Biochemist: The target is tRNA 2-thiouridine synthesizing protein A from Hyphomicrobiales: MAVKRRMAALLPVAGQGAYDTGMKTIPLDLRGLKCPLPVLRVRKALGEAAAGSLLVVECTDPLTSIDLPNLIRETGDAIESRPGEGPVLVFHIRKTASADPREPTP

The starting nanobody, numbered sequentially, is: QVQLQESGGGLEQAGDSLRLSCAASGLTVSDYDMGWFRQAPGKEREFVAYIEAKGGWTYYTNSVKGRFTISRDNAKNTVYLQMNSLKPEDTAVYYCARDSPSIYPSGDEDFDYWGQGTQVTVSS

Backbone model:
């Protein structure tokens, strides 16, 4: 089945709106994409995101529960919330300030 | 005009090695993330290997990890897939593709230029 083109919706964090205190919220709708595409898209978005940005990532591939935490461990960014129950897996990933002029991996 | 041309496919026996090449024209391969995909008869096309333009980060589907290596030769404007320890399940048409520069999904395919493919057949 073909993956439908989507514009990702902004998803507010519970109890904390998308406040612009130097952070951007970047919605990524990756529903229907299979391994490795969610990893590739998240990695690209993190490479372009400013420090402090929040990626709100929607996935349906169950491998993302393994692949995305593994990617984030490698990049040194942070997962602020992991998916709960349901067919859509939502990750909140923070681009950390540790990304100075150097890349996060040596 | 952008073209990706795969070559190096053939008939191999299980356990053999084979190197596929993807020669590019109309684009500089070092400027783009690149990937290899494959499609066996009657199956959907599946991801095989990926290489980033910057830093050379690579990523592989699980079934080929440790056996296949993606690499790039910028002087020849060519991407390679070294396939070792071939198995009959590796039988497929192999495609080279350029990843889209956009970070936003734009449809069913996120790779925007594809080669025509090269056949790899592995017999036991």
């Amino acid at each position: 089945m073909a993956v439908k083109r989507r514009m990702a919706a902004l998803l507010p964090v519970a109890g904390q709106g998308a406040y612009d205190t130097g952070m951007k919220t970047i919605p990524l709708d990756l529903r229907g994409l299979k391994c490795p595409l969610p990893v590739l898209r998240v990695r690209k978005a993190l490479g372009e995101a400013a420090a402090g940005s929040l990626l709100v990532v929607e996935c349906t591939d169950p491998l993302t529960s393994i692949d995305l935490p593994n990617l984030i461990r490698e990049t040194g960014d942070a997962i602020e919330s992991r998916p709960g129950e349901g067919p859509v897996l939502v990750f909140h990933i923070r681009k950390t300030a540790s990304a100075d002029p150097r890349e996060p991996t040596p | 005009q952008v073209q990706l041309q795969e070559s190096g496919g053939g008939l191999e026996q299980a356990g053999d090695s084979l190197r596929l090449s993807c020669a590019a024209s109309g684009l500089t391969v070092s400027d783009y993330d690149m990937g290899w995909f494959r499609q066996a008869p009657g199956k959907e096309r599946e991801f095989v290997a990926y290489i980033e333009a910057k830093g050379g980060w690579t990523y592989y589907t699980n079934s080929v990890k440790g056996r296949f290596t993606i690499s790039r030769d910028n002087a020849k404007n060519t991407v390679y897939l070294q396939m070792n320890s071939l198995k009959p399940e590796d039988t497929a048409v192999y495609y080279c593709a350029r990843d889209s520069p956009s970070i936003y999904p734009s449809g069913d395919e996120d790779f925007d230029y594809w080669g025509q493919g090269t056949q790899v057949t592995v017999s036991s």

Structural biologist: All structures and binding effects here are computed by a model, not measured.

Biochemist: The first step is Trp57Arg, in the binder's CDR2. What happens?

Structural biologist: It comes out ahead in the prediction and becomes the current lead. Tryptophan lay against target Leu40 and Arg43 and hydrogen-bonded to Glu74. Arginine makes a salt bridge with Glu74, which plausibly offsets sitting beside the like-charged Arg43. As the pose shifts, binder Glu52 loses its salt bridge to Arg43, binder Tyr59 gains a hydrogen bond to it, and framework Phe47 reaches target Leu37.

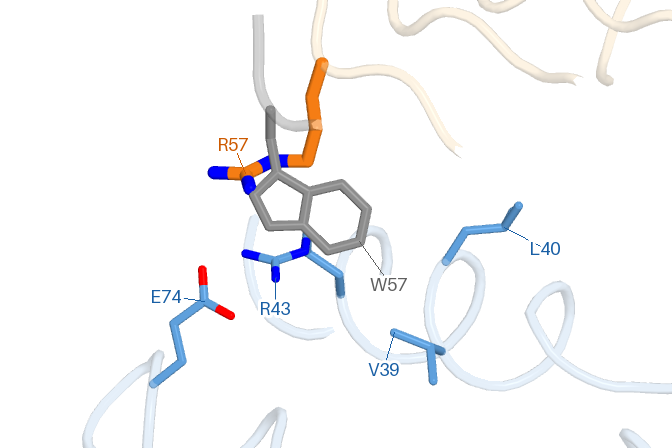
Trp57Arg near target Leu40, Arg43 and Glu74, with the old side chain gray, the new one orange and target residues blue. These views use one predicted model apiece and draw its polar contacts as dashes; the text goes by what most predictions agree on, which may be fewer bonds.

Biochemist: What about Asp99Phe, in CDR3?

Structural biologist: That ranks far worse. Aspartate forms salt bridges with target Arg41 and Lys44, which an uncharged ring cannot do. The model finds no reliable placement for the variant, so that explanation is an inference.

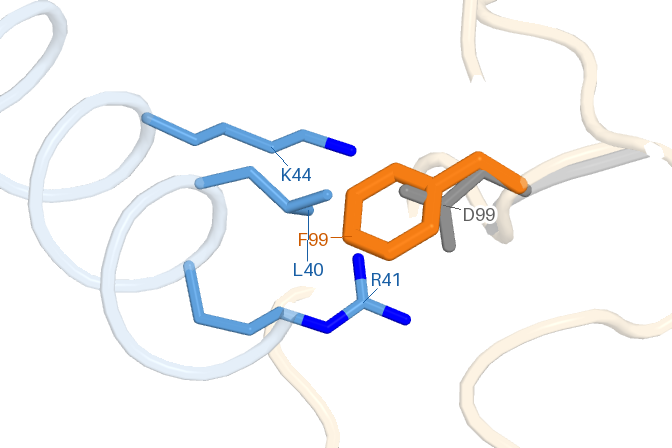
Asp99Phe laid onto the lead's pose, near target Leu40, Arg41 and Lys44.

Biochemist: And Tyr59Asp, Asp110Glu and Phe111Val together?

Structural biologist: The predicted effect is strongly negative, with no dependable pose. In the lead, Tyr59 covers target Pro36 and Leu40, a nonpolar patch that should suit aspartate poorly, while the two CDR3 residues only graze target Arg41. No single substitution can be blamed.

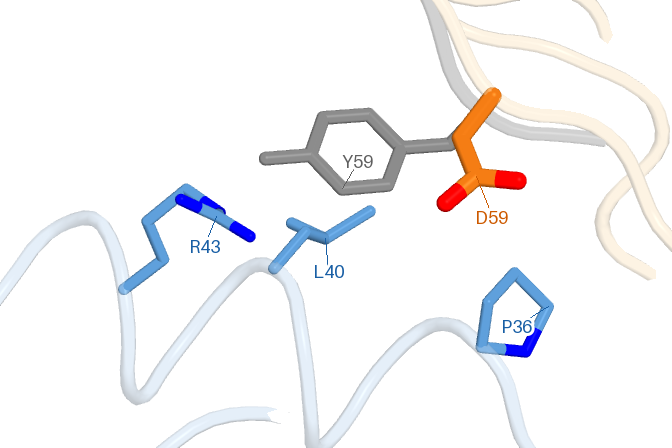
Tyr59Asp overlaid on the lead's pose, beside target Pro36, Leu40 and Arg43.

Biochemist: How do Arg57Ser, Tyr104Trp and Asp108Trp fare?

Structural biologist: They are inferior by the score, and the binder's position is uncertain. Serine cannot keep the salt bridge to target Glu74. The tryptophans add bulk to CDR3, where Tyr104 rested on target Ile26 and Asp108 had no lasting partner.

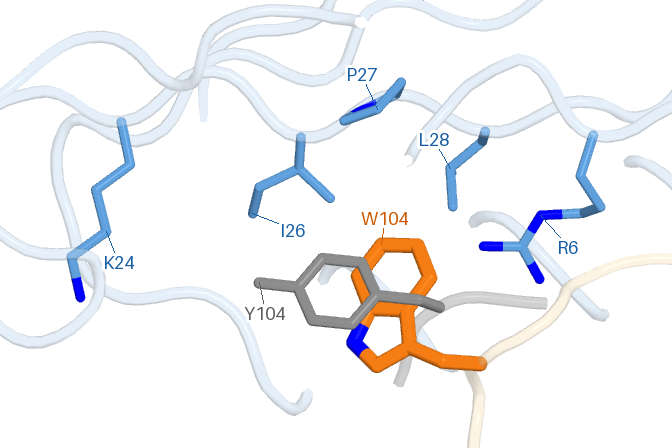
Tyr104Trp among target Arg6, Lys24, Ile26, Pro27 and Leu28.

Biochemist: Next come Ser100Val, Ser106Thr and Asp110Gly, all in CDR3.

Structural biologist: This set ranks worse. Ser100 had a backbone hydrogen bond to target Lys44, which valine only brushes in the shifted pose. Thr106 picks up target Met7 and position 110 still skims Arg41, but binder Arg57 stops leaning on target Arg43. The losses seem to outweigh the gain.

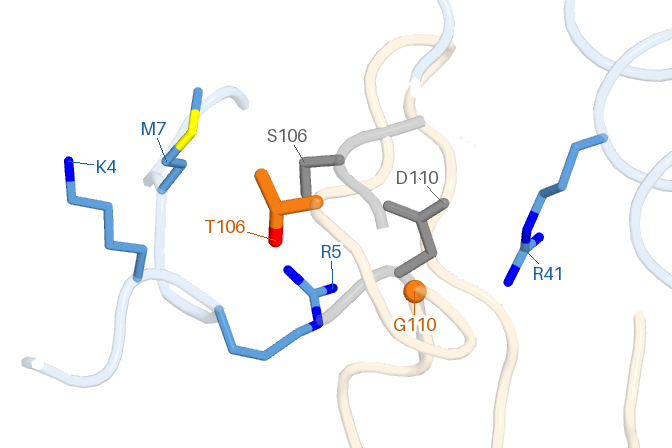
Ser106Thr and Asp110Gly near target Lys4, Arg5, Met7 and Arg41, with the old binder laid onto the new pose.

Biochemist: What of Asp99Glu, Ile103Tyr and Tyr104Ser?

Structural biologist: They come out far behind in the prediction, without a trustworthy pose. Three sets of target contacts are disturbed at once: Asp99 with Arg41 and Lys44, Ile103 with Glu48, and Tyr104 with Ile26. This step cannot separate them.

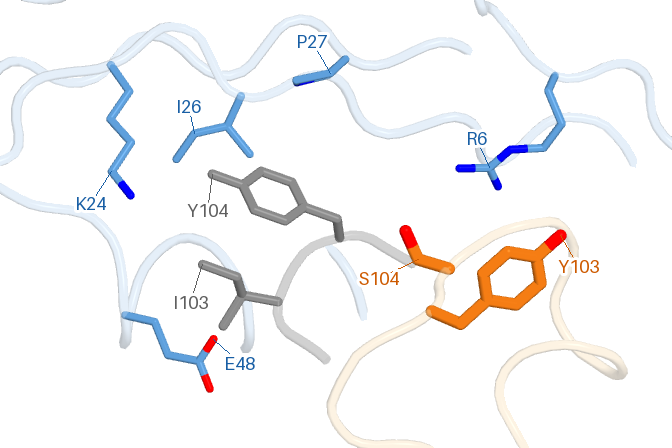
Ile103Tyr and Tyr104Ser placed on the lead's pose, near target Lys24, Ile26 and Glu48.

Biochemist: And Ser100Glu alone?

Structural biologist: It is predicted to be deleterious. The backbone hydrogen bond to target Lys44 survives and glutamate reaches target Lys4, while binder Tyr104 lets go of target Ile26. Perhaps a small residue suits the loop better, but the contacts give no clear reason.

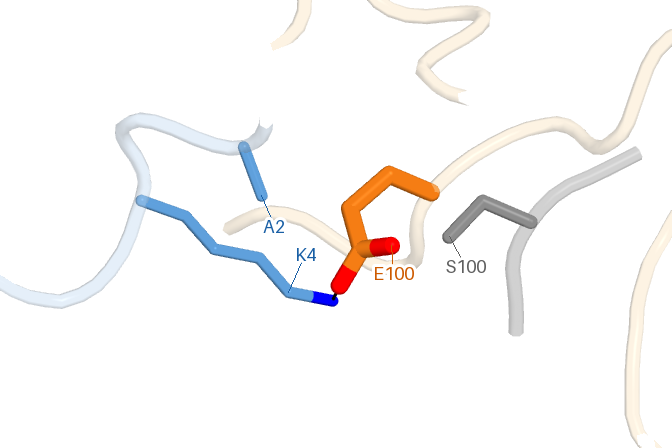
Ser100Glu beside target Ala2 and Lys4.

Biochemist: What does Phe111Glu do?

Structural biologist: It ranks far worse, and no convincing pose emerges. Phe111 makes only glancing contact with target Arg41, so direct contacts don't explain this. The ring may support the base of CDR3, a job a charged side chain would do poorly.

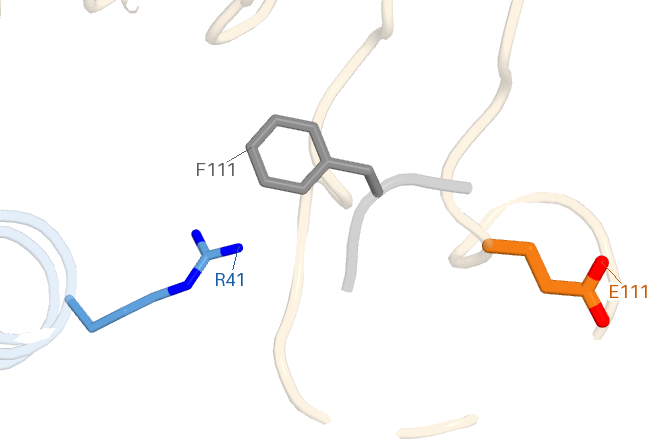
Phe111Glu superimposed on the lead's pose, near target Arg41.

Biochemist: Suppose we combine Tyr50Asp, Pro105Tyr and Asp108Gln.

Structural biologist: The combination is far inferior by the score, and the model cannot settle on a complex. Tyr50, in CDR2, sat against target Leu40, and Pro105 against target Leu28 and Arg41; Asp108 had no regular partner. A charge facing leucine and the loss of a rigid proline are both plausible costs.

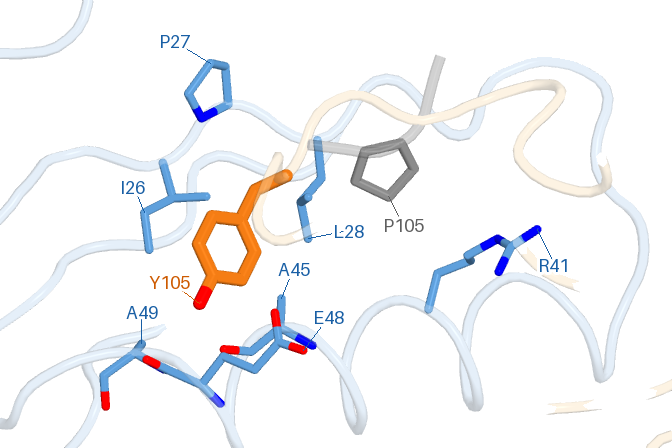
Pro105Tyr laid onto the lead's pose, near target Leu28, Arg41, Ala45 and Glu48.

Biochemist: How about Asp31Arg in CDR1, with Arg57Trp and Pro105Gly?

Structural biologist: The predicted effect is negative. Restoring tryptophan largely undoes the first step: it returns to target Leu40 and Arg43, and binder Glu52 pairs with Arg43 again. The Glu74 salt bridge disappears, as do the contacts that binder Phe47 and Tyr59 had gained. Gly105 also loses proline's contacts, and position 31 stays off the target.

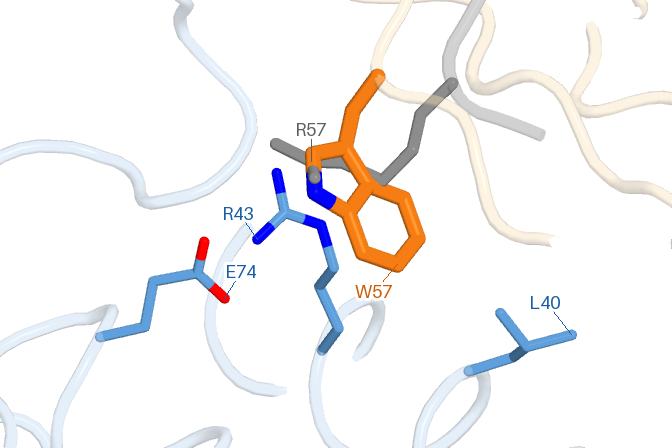
Arg57Trp with target Leu40, Arg43 and Glu74.

Biochemist: And Tyr50Val, Pro105Tyr and Gly107His?

Structural biologist: These come out behind in the prediction. Valine still meets target Leu40, joined by binder Glu52 as the pose moves. However, Tyr105 keeps neither of proline's target partners, Leu28 and Arg41, and His107 loses glycine's faint contact with target Arg6. The larger side chains find nothing steady to hold.

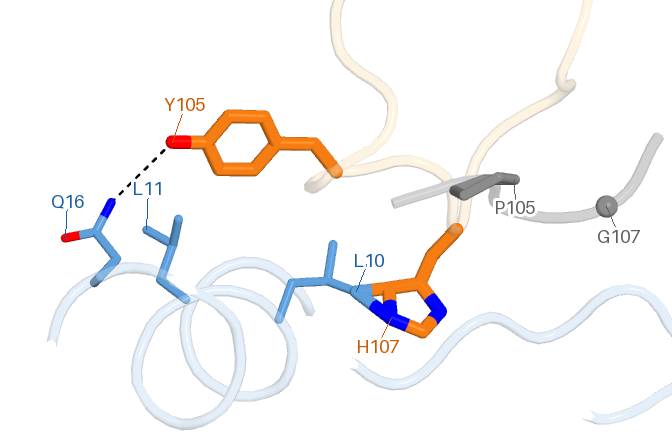
Pro105Tyr and Gly107His with target Leu10, Leu11 and Gln16, the old binder laid onto the new pose.

Biochemist: What happens with Asp99Glu by itself?

Structural biologist: It is predicted to be strongly deleterious, leaving no reliable pose. Glutamate keeps the charge and adds just one methylene, so I infer that bridging target Arg41 and Lys44 depends on aspartate's exact reach. This substitution could alone account for the result of the earlier trio containing it.

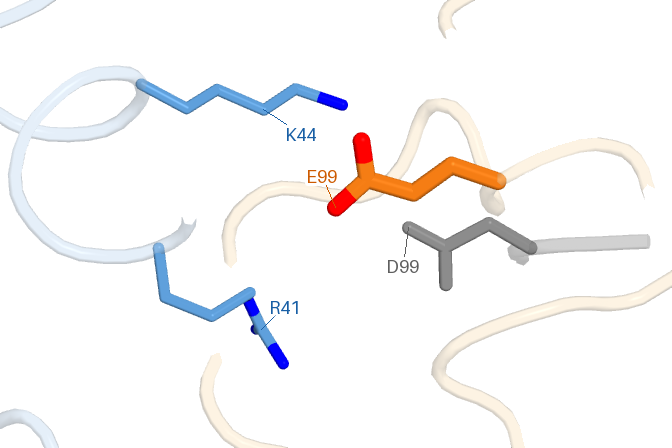
Asp99Glu next to target Arg41 and Lys44.

Biochemist: Now Arg57Lys, Tyr59Met and Asp110Glu?

Structural biologist: Together they rank worse. Lysine remains near the positive charge of target Arg43 but lacks the compensating salt bridge to Glu74. Methionine covers target Pro36 and Leu40 without tyrosine's hydrogen bond to Arg43, and position 110 still just grazes target Arg41. The two lost polar links are the likely cost.

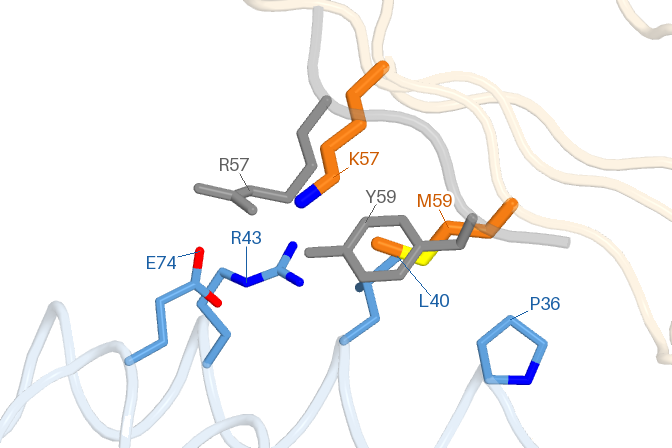
Tyr59Met and Arg57Lys with target Pro36, Leu40, Arg43 and Glu74.

Biochemist: What about Asp31Ser, Gly55Tyr and Tyr104Ala?

Structural biologist: This variant is far superior by the score and becomes the current lead, with all three carried forward. Gly55 in CDR2 had no steady contact, whereas tyrosine lies along the target's C-terminal Asp100, Arg102, Glu103 and Pro104. In the shifted pose, binder Glu52 meets Arg102, and binder Lys54 pairs with Asp100, though close to the positive Arg102. Ala104 gives up target Ile26, and Ser31 stays clear. The new surface around Tyr55 is a likely contributor, but it isn't isolated.

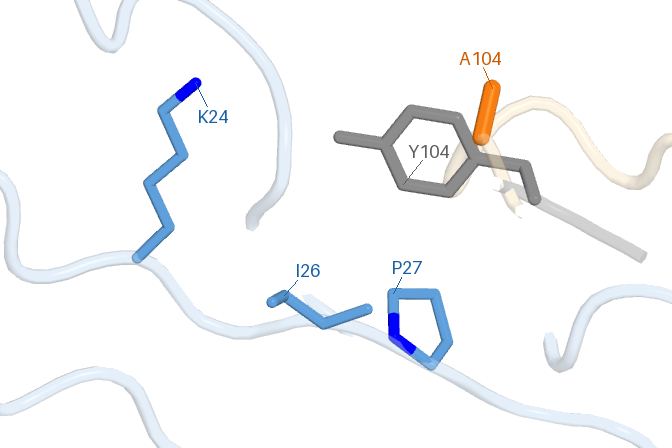
Tyr104Ala near target Lys24, Ile26 and Pro27.

Biochemist: Then Gly107Asn, Asp108Val and Glu109Lys, in CDR3?

Structural biologist: They are predicted to be beneficial, and all three enter the current lead. This stretch had hardly engaged the target, with only Glu109 skimming Arg6. Now Lys109 forms a salt bridge with target Asp29, lies along Leu30 and Leu33, and hydrogen-bonds to the Arg31 backbone. Val108 rests against target Arg41 and adds a backbone hydrogen bond, while Asn107 brushes it.

The pose shifts too. Binder Ile103 and Asp110 gain backbone hydrogen bonds to target Glu48 and Arg41, respectively, and binder Lys54 leaves target Asp100 and Arg102. Removing two acids and adding a lysine plausibly suits the Asp29 region, though the credit belongs to the group.

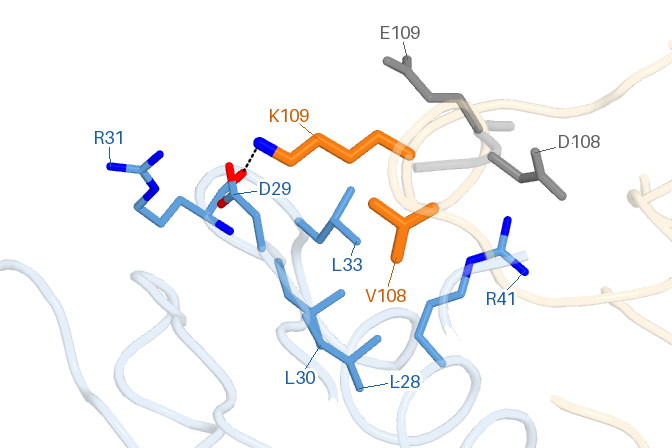
Glu109Lys and Asp108Val with target Asp29, Leu30, Arg31, Leu33 and Arg41, the old binder laid onto the new pose.

Biochemist: How do Tyr59Trp, Asp99Ser and Phe111Leu compare?

Structural biologist: They rank far worse, with no credible placement. Serine cannot form salt bridges with target Arg41 and Lys44, and tryptophan lacks the hydroxyl that tyrosine offers target Arg43. Leucine may also support CDR3 less well than the ring did.

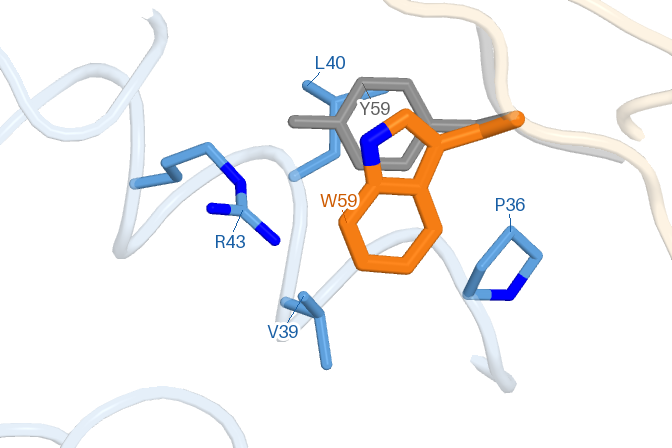
Tyr59Trp overlaid on the lead's pose, near target Pro36, Val39, Leu40 and Arg43.

Biochemist: And Tyr59Gly, Asp99Asn and Asn107Thr?

Structural biologist: The predicted effect is strongly negative, and the pose is unresolved. Asparagine has aspartate's size without its charge, and glycine removes the ring covering target Pro36 and Leu40. Either seems costlier than altering Asn107's light contact with target Arg41.

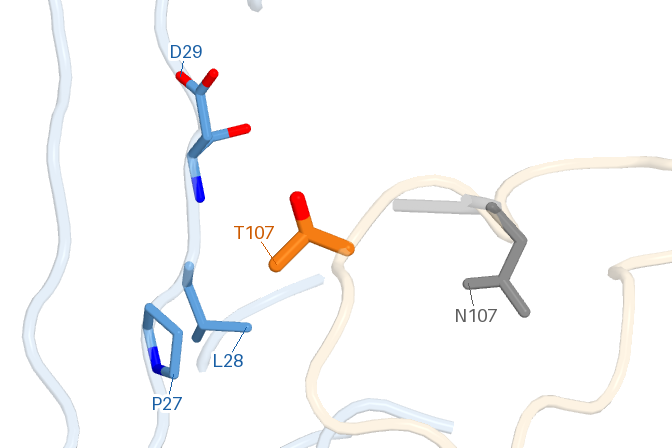
Asn107Thr placed on the lead's pose, near target Pro27, Leu28 and Asp29.

Biochemist: What do Tyr55Phe, Tyr59Phe and Ile103Gln give?

Structural biologist: A variant that is inferior by the score. Phe55 loses the target's C-terminal stretch, and Phe59 loses target Pro36 and the Arg43 hydrogen bond, hinting that both hydroxyls matter. Ile103 spanned target Arg41, Lys44, Ala45 and Glu48, but glutamine keeps only Lys44. Binder Glu52 regains its salt bridge to Arg43 and Val108 reaches target Leu30, apparently too little to compensate.

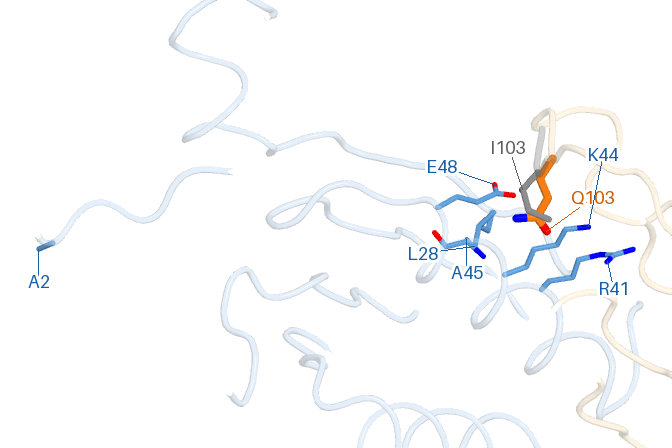
Ile103Gln among target Arg41, Lys44, Ala45 and Glu48.

Biochemist: And Val108Tyr?

Structural biologist: It comes out behind in the prediction. Tyrosine keeps the backbone hydrogen bond to target Arg41, adds one to the Pro27 backbone, and lies along Pro27, Leu28 and Asp29. It gives up valine's close fit against Arg41, which may matter more, though the contacts don't settle it.

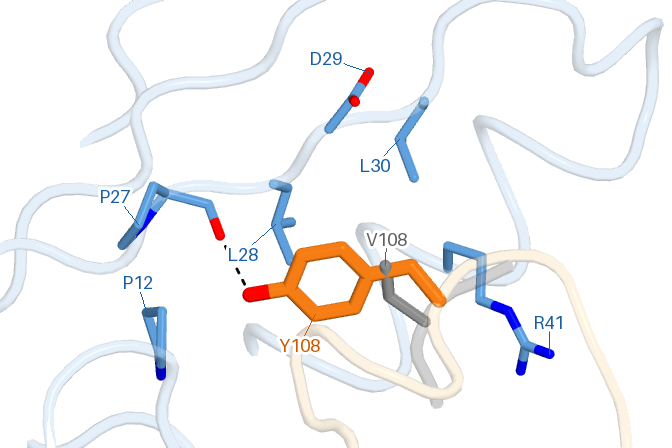
Val108Tyr with target Pro27, Leu28, Asp29 and Arg41, the old binder laid onto the new pose.

Biochemist: Which design is best overall?

Structural biologist: The one carrying Asp31Ser, Gly55Tyr, Trp57Arg, Tyr104Ala, Gly107Asn, Asp108Val and Glu109Lys. It ranks far better than the start, and its interface is predicted with confidence.

Its sequence is: QVQLQESGGGLEQAGDSLRLSCAASGLTVSSYDMGWFRQAPGKEREFVAYIEAKYGRTYYTNSVKGRFTISRDNAKNTVYLQMNSLKPEDTAVYYCARDSPSIAPSNVKDFDYWGQGTQVTVSS

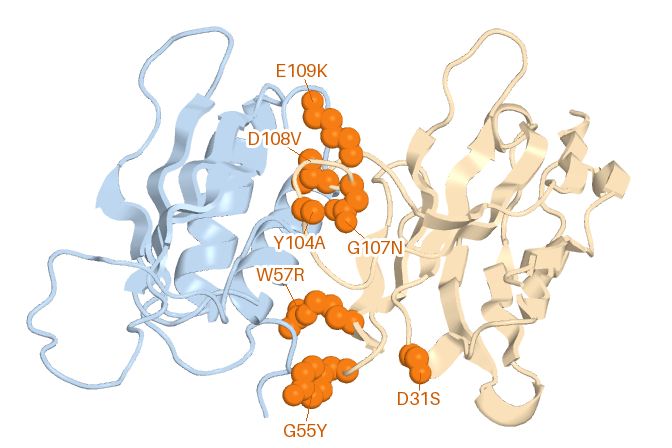
The whole final complex, with the target pale blue, the binder pale orange and side chains that differ from the start as orange spheres.

Biochemist: So what does this target want from a binder?

Structural biologist: The predictions favor short acids facing its basic helix: binder Asp99 bridges target Arg41 and Lys44, and binder Asp33 also pairs with Lys44. They favor aromatics over target Pro36, Leu37 and Leu40, supplied by binder Phe47, Tyr50 and Tyr59, the last also hydrogen-bonding to target Arg43.

Around that core, they favor binder Arg57 for target Glu74, Lys109 for target Asp29, and Tyr55 for the C-terminal stretch, although the last two arrived with other substitutions. In CDR3, they favor a small Ser100 and the branched, nonpolar Ile103 and Val108 against target Arg41.

They disfavor replacing binder Asp99, even with glutamate, putting an acid at 100 or 111, or enlarging Val108 to tyrosine. Every variant that replaced Tyr59 also ranks worse, though always alongside other changes. Neither matching charge nor extra contact is enough by itself to improve predicted binding.